The target is a STAS domain-containing protein from Sphingomonadales, and the sequence here may be just one domain of it. Its binding site is built from strands and nearby loops, where hydrophobic side chains lie alongside positively charged ones.

Target sequence: MFYRPIPQTQLLTKRIVVIATLDVPASYQVGSLMRQCATVMRNQCREANLQVTEVDMKMDLTGTLAVGSLLTKNRRRIGMAVTVRVPTMAIALEVRDRCEARVKRAIATAGITGMAAPYIADGDNGMPALPTFKS

Starting binder, a 118-residue nanobody: QVQLVESGGGLVQPGGSLRLSCVDSRSTFSSSVTNWYRQAPGKERELVAALLSPRVIDYADSVKGRFTISRDNAKNTVYLQMRDLKPEDTAVYYCNLLDLSTFRDSPWGQGTQVTVSS

This is the structural model for those sequences.
């Protein structure tokens, strides 16, 4: 007499990241836009029925600020990340792409010229490969 | 601790080519964004190329069409292929990684010298 095994869902912990590059002057207050972008990403994850365990933001990412951004022309790079528990990598990638779209919309609605780049990283377990491409 | 090693610099005549390499001996390479910078004597460090994603590559206007960034994940290496080199490209070239899991940058390495002169 054995119990029927209880199905176990093995959830991945993935960090959905969007880096936005904003063409704004140094005096522009990016904090409000950054928070709005993180909020729309979190809401997108929740609409996809994913558990959100962490929301991170960082203003003025180092290594992505060009000399022109610091001195004469401003390219402000901001990072937003939402850590989720997700059933599959395929679902995580789909939600990431939707997060990118929502961030692009928020930037455009703010009247700002900019771009967004989507990424996935591991939360606390395993590391996904970045896409490989040729120039 | 991330440790980046730049290599591939040298002395070259105008119009020549070089390929720079950036090697990370740490296993976090696949979760990072790679940038190339250069610094000429007496000038501030400037962004040359950024490999942000397959869909987002950013080049400085002064190198667009001449420089190409690429990645070989099997070797944990990012390359900067430089063609049609000009004297104004003379600088120390650095790579830098942004860790996506922490939003922290790698420390600057020693760089690799590129000198373009006849």
């Amino acid at each position: 007499m054995f119990y029927r095994p209880i199905p176990q869902t093995q959830l991945l912990t993935k960090r959905i990241v969007v880096i936005a590059t904003l063409d704004v002057p140094a005096s522009y207050q990016v904090g409000s836009l950054m928070r709005q972008c993180a909020t729309v990403m979190r809401n997108q994850c929740r609409e996809a029925n994913l558990q959100v365990t962490e929301v991170d933001m960082k203003m003025d990412l180092t290594g992505t600020l060009a000399v022109g951004s610091l001195l004469t022309k401003n390219r402000r790079r901001i990072g937003m990340a939402v850590t989720v528990r997700v059933p599959t990598m395929a679902i995580a990638l789909e939600v990431r792409d939707r997060c990118e779209a929502r961030v692009k919309r928020a930037i455009a609605t703010a009247g700002i010229t900019g771009m967004a780049a989507p990424y996935i990283a591991d939360g606390d377990n395993g590391m996904p490969a970045l896409p490989t491409f040729k120039s | 601790q991330v440790q980046l090693v730049e290599s591939g610099g040298g002395l070259v005549q105008p119009g020549g080519s070089l390929r720079l390499s950036c090697v990370d001996s740490r296993s976090t390479f696949s979760s990072s964004v790679t940038n190339w910078y250069r610094q000429a004597p007496g000038k501030e460090r400037e962004l040359v190329a950024a490999l942000l994603s397959p869909r987002v590559i950013d080049y400085a206007d002064s190198v667009k069409g001449r420089f190409t960034i690429s990645r070989d994940n099997a070797k944990n290496t990012v390359y900067l292929q430089m063609r049609d080199l000009k004297p104004e490209d003379t600088a120390v070239y650095y790579c830098n990684l942004l860790d996506l899991s922490t939003f922290r940058d790698s420390p600057w390495g020693q760089g690799t010298q590129v000198t373009v002169s006849s």

Residues are numbered sequentially along each chain. At the start, the binder's CDR3 loop rests L98, L100 and F103 on largely hydrophobic parts of the site. In its CDR2 loop, L52 lies against target R77, and D58 forms salt bridges with target R75 and R77. All structures and outcomes here are computed predictions, untested by experiment. Each step mutates the parent, meaning the best design so far.

## Step 1: L100M

Q: Is the predicted effect of L100M on affinity enhancing, neutral or detrimental?

A: Neutral, so the parent stays. Like leucine, methionine at this CDR3 position touches target I19 and Y119 and keeps a backbone hydrogen bond to target R15, so one flexible hydrophobic chain seems to stand in for another. The pose shifts, bringing binder D58 against target M115 but also binder R55 near the like charge of target R96.

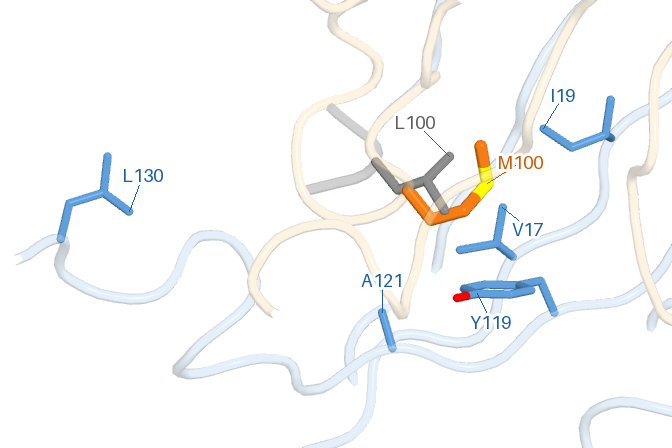
L100M near target I19 and Y119, with the old side chain gray, the new one orange and target residues blue. Only one of the repeated predictions is pictured each time, with dashes for its possible hydrogen bonds; the description keeps to bonds found in a majority of the models.

## Step 2: F103Y

Q: Suppose we swap in F103Y. Would that be an upgrade for predicted binding?

A: No, a downgrade, and it is dropped. In CDR3, F103 nestles among target V17, D56, K58, L61, G79 and A81. With tyrosine, the binder cannot be placed reliably. The added hydroxyl may be hard to fit, or may lack a hydrogen-bond partner.

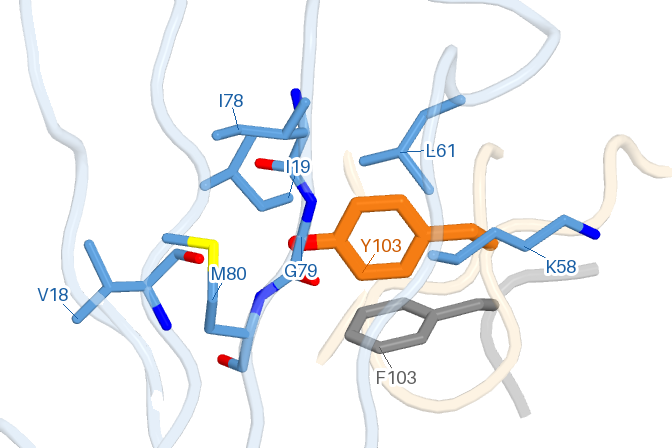
F103Y laid onto the parent's pose, near target K58, L61 and G79.

## Step 3: S101A

Q: S101A: good idea or bad idea for binding?

A: Good idea: predicted affinity rises, and this becomes the parent. The pose shifts, but this CDR3 residue keeps its backbone hydrogen bond to target R15, which evidently needs no serine hydroxyl. The contacts do not explain the gain.

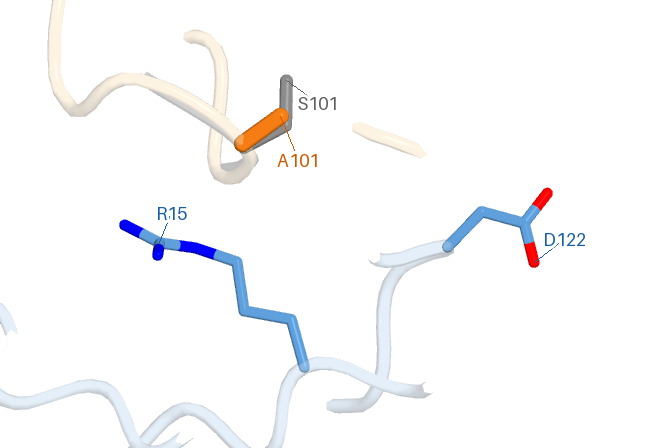
S101A beside target R15 and D122.

## Step 4: Y59P

Q: Is the Y59P variant expected to bind more tightly than the parent?

A: No, far less tightly, and the parent stays. Y59 in CDR2 only grazes target R75, yet the variant has no dependable pose. Proline restricts the backbone and removes its amide hydrogen, which may distort the segment carrying binder D58.

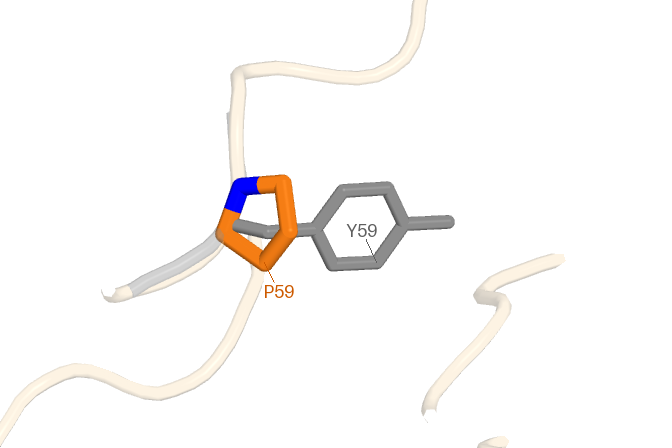
Y59P laid onto the parent's pose, with no target residue close enough to draw.

## Step 5: F103N

Q: How would you classify F103N for affinity: enhancing, neutral or detrimental?

A: Strongly detrimental in the prediction, so it is discarded. The parent's ring sits against target V17, M57, L61, M80 and their neighbours. Small, polar asparagine probably cannot fill that hydrophobic space, and no convincing complex emerges.

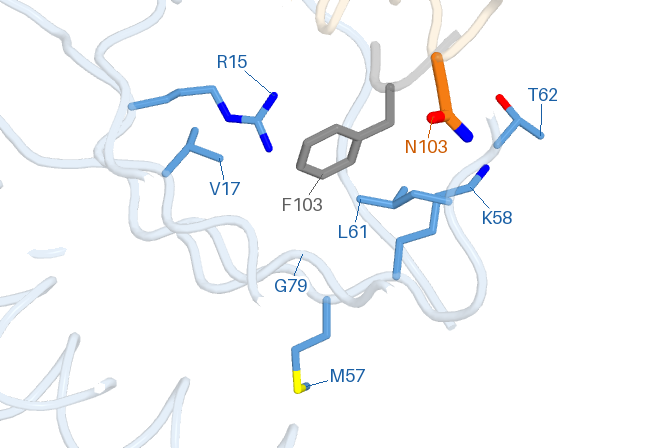
F103N among target V17, M57, K58 and L61.

## Step 6: A50Y

Q: Say someone introduces A50Y. Is that an upgrade?

A: No, modelled binding is downgraded, and alanine stays. A50 in CDR2 just brushes target R77. Tyrosine can stack against arginine, but this variant's placement is uncertain, perhaps because there is no room for a ring.

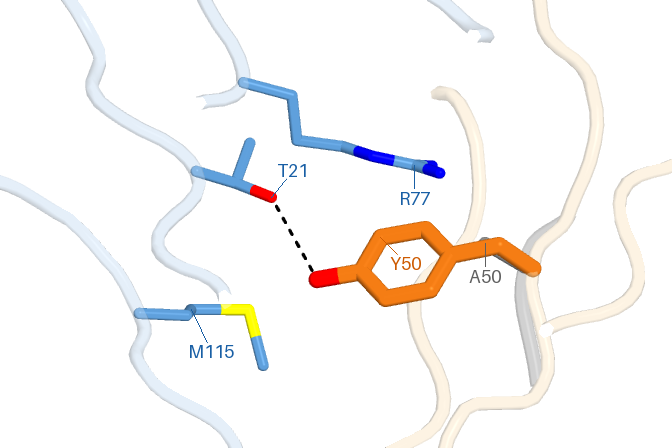
A50Y near target T21, R77 and M115.

## Step 7: S30Y and A50W

Q: What about S30Y with A50W: good idea or bad?

A: Bad idea; predicted binding drops, and neither is kept. In the parent, S30 in CDR1 has no lasting contact and A50 hardly reaches target R77. The variant finds no reliable pose. Crowding at binder position 50 would fit step 6 too, but the two mutations cannot be separated.

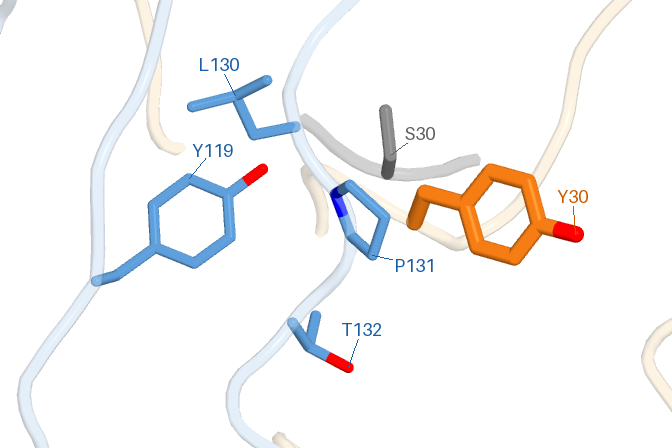
S30Y near target Y119, L130 and P131.

## Step 8: L52D and F103Y

Q: Does the variant with L52D and F103Y bind more tightly than the parent in the prediction?

A: No, it is predicted to bind far less tightly, and both are dropped. L52 in CDR2 leans on target R77, so aspartate might seem a natural partner, but no trustworthy pose results. Losing leucine's hydrophobic surface may compound the trouble with tyrosine at binder position 103, though L52D is not tested alone.

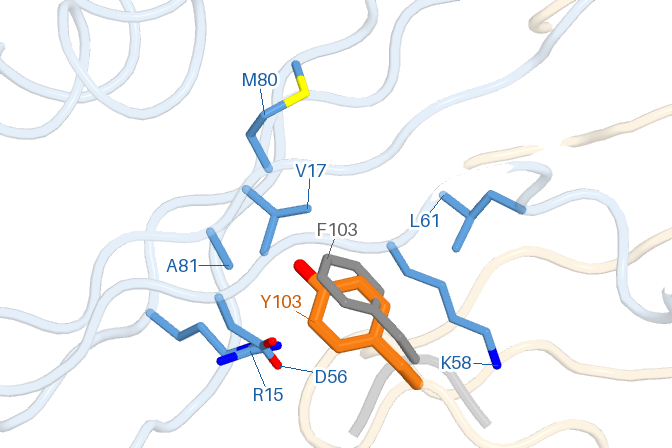
F103Y laid onto the parent's pose, beside target V17, K58 and L61.

## Step 9: F103Q

Q: Enhancing, neutral or detrimental: where does F103Q fall?

A: Detrimental, with a large loss of computed affinity, so phenylalanine stays. Glutamine reaches farther than asparagine, yet the complex is again unresolved. The patch around target V17 and L61 appears to need more than length, as an amide offers little of the ring's nonpolar surface.

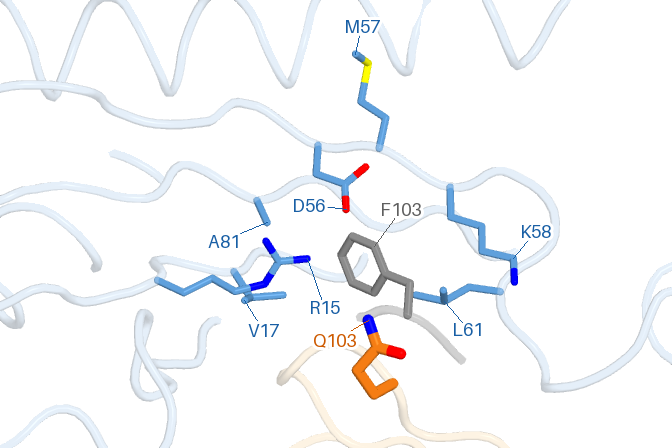
F103Q laid onto the parent's pose, among target V17, M57 and L61.

## Step 10: S31R and S53T

Q: Suppose S31R and S53T go in together. Would that upgrade binding?

A: Yes, a predicted upgrade, and both join S101A in the parent. In CDR1, S31 has no stable contact, whereas R31 forms a salt bridge with target D122. In CDR2, S53 only skims target A117, P118 and Y119, whereas T53, with its extra methyl group, settles against Y119.

The pose also shifts. Binder N35 gains a hydrogen bond to target R77, binder L52 and P54 meet target M115 and P128 respectively, and binder V56 leaves target A117. Either mutation, or both, could account for the gain.

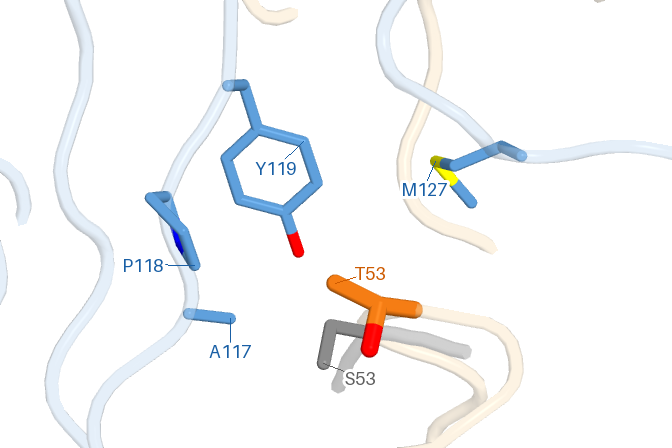
S53T beside target A117, P118 and Y119.

## Step 11: L100V

Q: And L100V: good idea or bad idea for binding?

A: Good idea: predicted affinity rises sharply, making this the new parent. Valine keeps leucine's contacts with target I19 and Y119, but gives up target A121 and the backbone hydrogen bond to target R15. Elsewhere, binder L51 meets target L130 and binder V56 returns to target A117, while binder V33, L52 and R71 lose target Y119, M115 and M127 respectively.

Since methionine was neutral here, a shorter, beta-branched side chain may let the binder seat better. The contacts alone do not explain so large a gain.

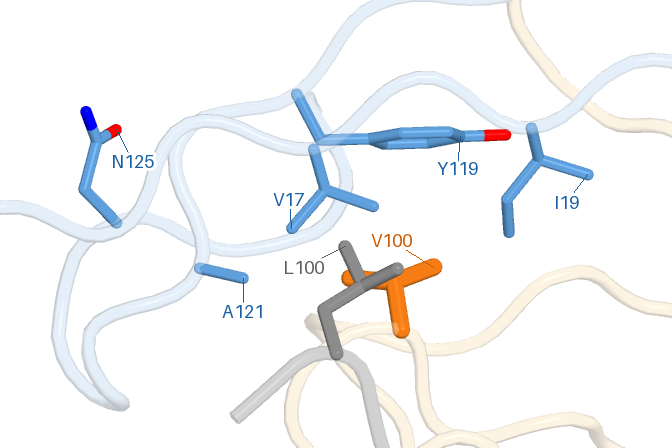
L100V near target I19, Y119 and A121.

## Step 12: I57P

Q: Should we expect the I57P variant to hold the target more tightly than the parent does?

A: No, its modelled hold is far weaker, and it is discarded. I57 in CDR2 makes only glancing contact with target M115, and proline makes no steady contact. The pose shifts, and binder L51, T53 and V56 lose target L130, Y119 and A117 respectively. As in step 4, proline probably disturbs the backbone that positions its neighbours.

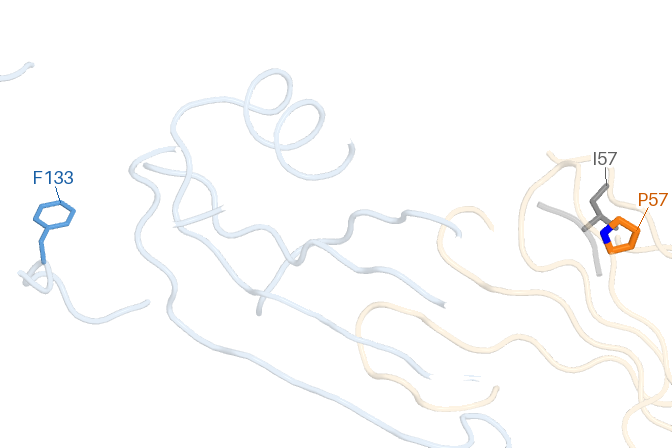
I57P with target F133.

## Step 13: F29L and R104E

Q: Classify F29L plus R104E: enhancing, neutral or detrimental?

A: Detrimental to predicted affinity, so the parent stays. Position 29 in CDR1 has no steady target contact with either residue. In CDR3, R104 has none either, while E104 lightly touches target A129 and L130. In the shifted pose, binder R31 meets target M127 and binder L51 loses target L130. Altered loop packing or the charge reversal could be responsible.

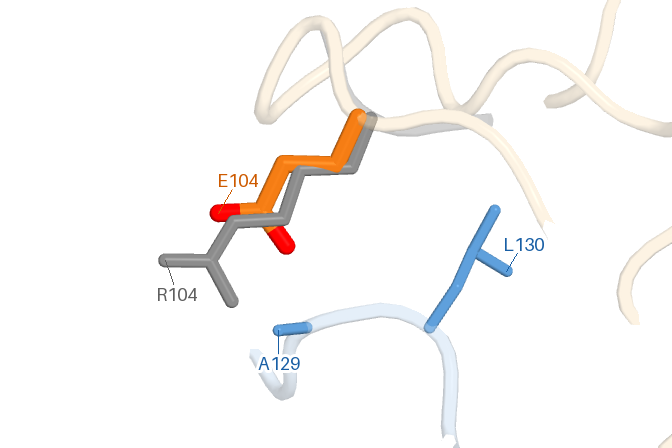
R104E near target A129 and L130, with the old binder laid onto the new pose.

## Step 14: L52F

Q: Imagine swapping in L52F. Is it an upgrade?

A: No, more of a wash for predicted binding, and leucine stays. Phenylalanine keeps this CDR2 position's contact with target A117 and backbone hydrogen bond to target Y119, and also reaches target I19 and R77. As the pose shifts, binder F103 gains target D56 but binder L51 loses target L130. The gains and the loss may cancel.

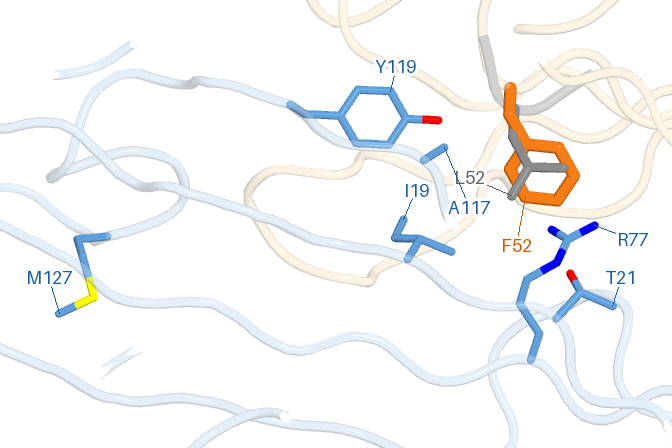
L52F among target I19, R77, A117 and Y119.

## Step 15: R31T and F103V

Q: R31T with F103V: good idea or bad?

A: Bad idea; computed binding drops steeply, and neither is kept. The variant has no credible pose. In this parent, binder R31 no longer holds a steady salt bridge, while F103 still lies against target V17, M57, L61 and nearby residues. Valine is hydrophobic but may be too small to replace the ring, although a share for R31T cannot be excluded.

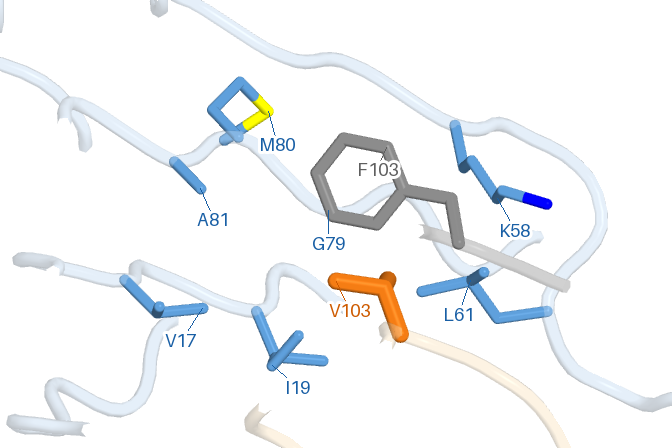
F103V among target V17, L61, M80 and A81.

## What the target wants

The best design is the one from step 11, carrying S31R, S53T, L100V and S101A. It is predicted to bind far better than the start, with a confidently modelled interface.

Final sequence: QVQLVESGGGLVQPGGSLRLSCVDSRSTFSRSVTNWYRQAPGKERELVAALLTPRVIDYADSVKGRFTISRDNAKNTVYLQMRDLKPEDTAVYYCNLLDVATFRDSPWGQGTQVTVSS

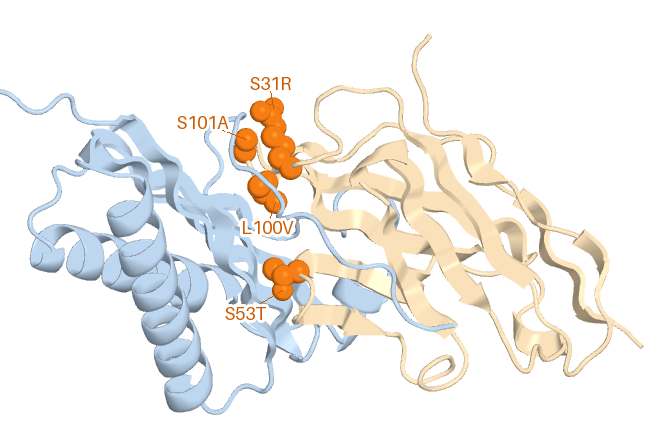
The final complex, with the target pale blue, the binder pale orange and side chains that differ from the start as orange spheres.

In the binder's CDR3, the predictions favor phenylalanine at 103 for the patch around target V17, M57, L61 and M80, with binder L98 also covering L61. At 100 they prefer compact valine to leucine or methionine against target I19 and Y119. At 101 they prefer alanine to serine, keeping the backbone hydrogen bond to target R15.

In CDR2, the favored design spreads L51, L52, T53, P54 and V56 over target M115, A117, Y119, P128 and L130, and position 52 accepts leucine or phenylalanine. Polar contacts serve the arginines: binder D58 forms a salt bridge and Y59 a backbone hydrogen bond with target R75, while binder N35 hydrogen-bonds to target R77. Framework residues Y37, T68, R71 and N73 add contacts with the target's loops. Binder R31 and T53 are supported only as a pair.

The predictions argue against replacing binder F103, even with tyrosine, and against proline at 57 or 59 or a bulky ring at 50. Acidic residues at 52 and 104 also appear in poorer designs, though only alongside other mutations.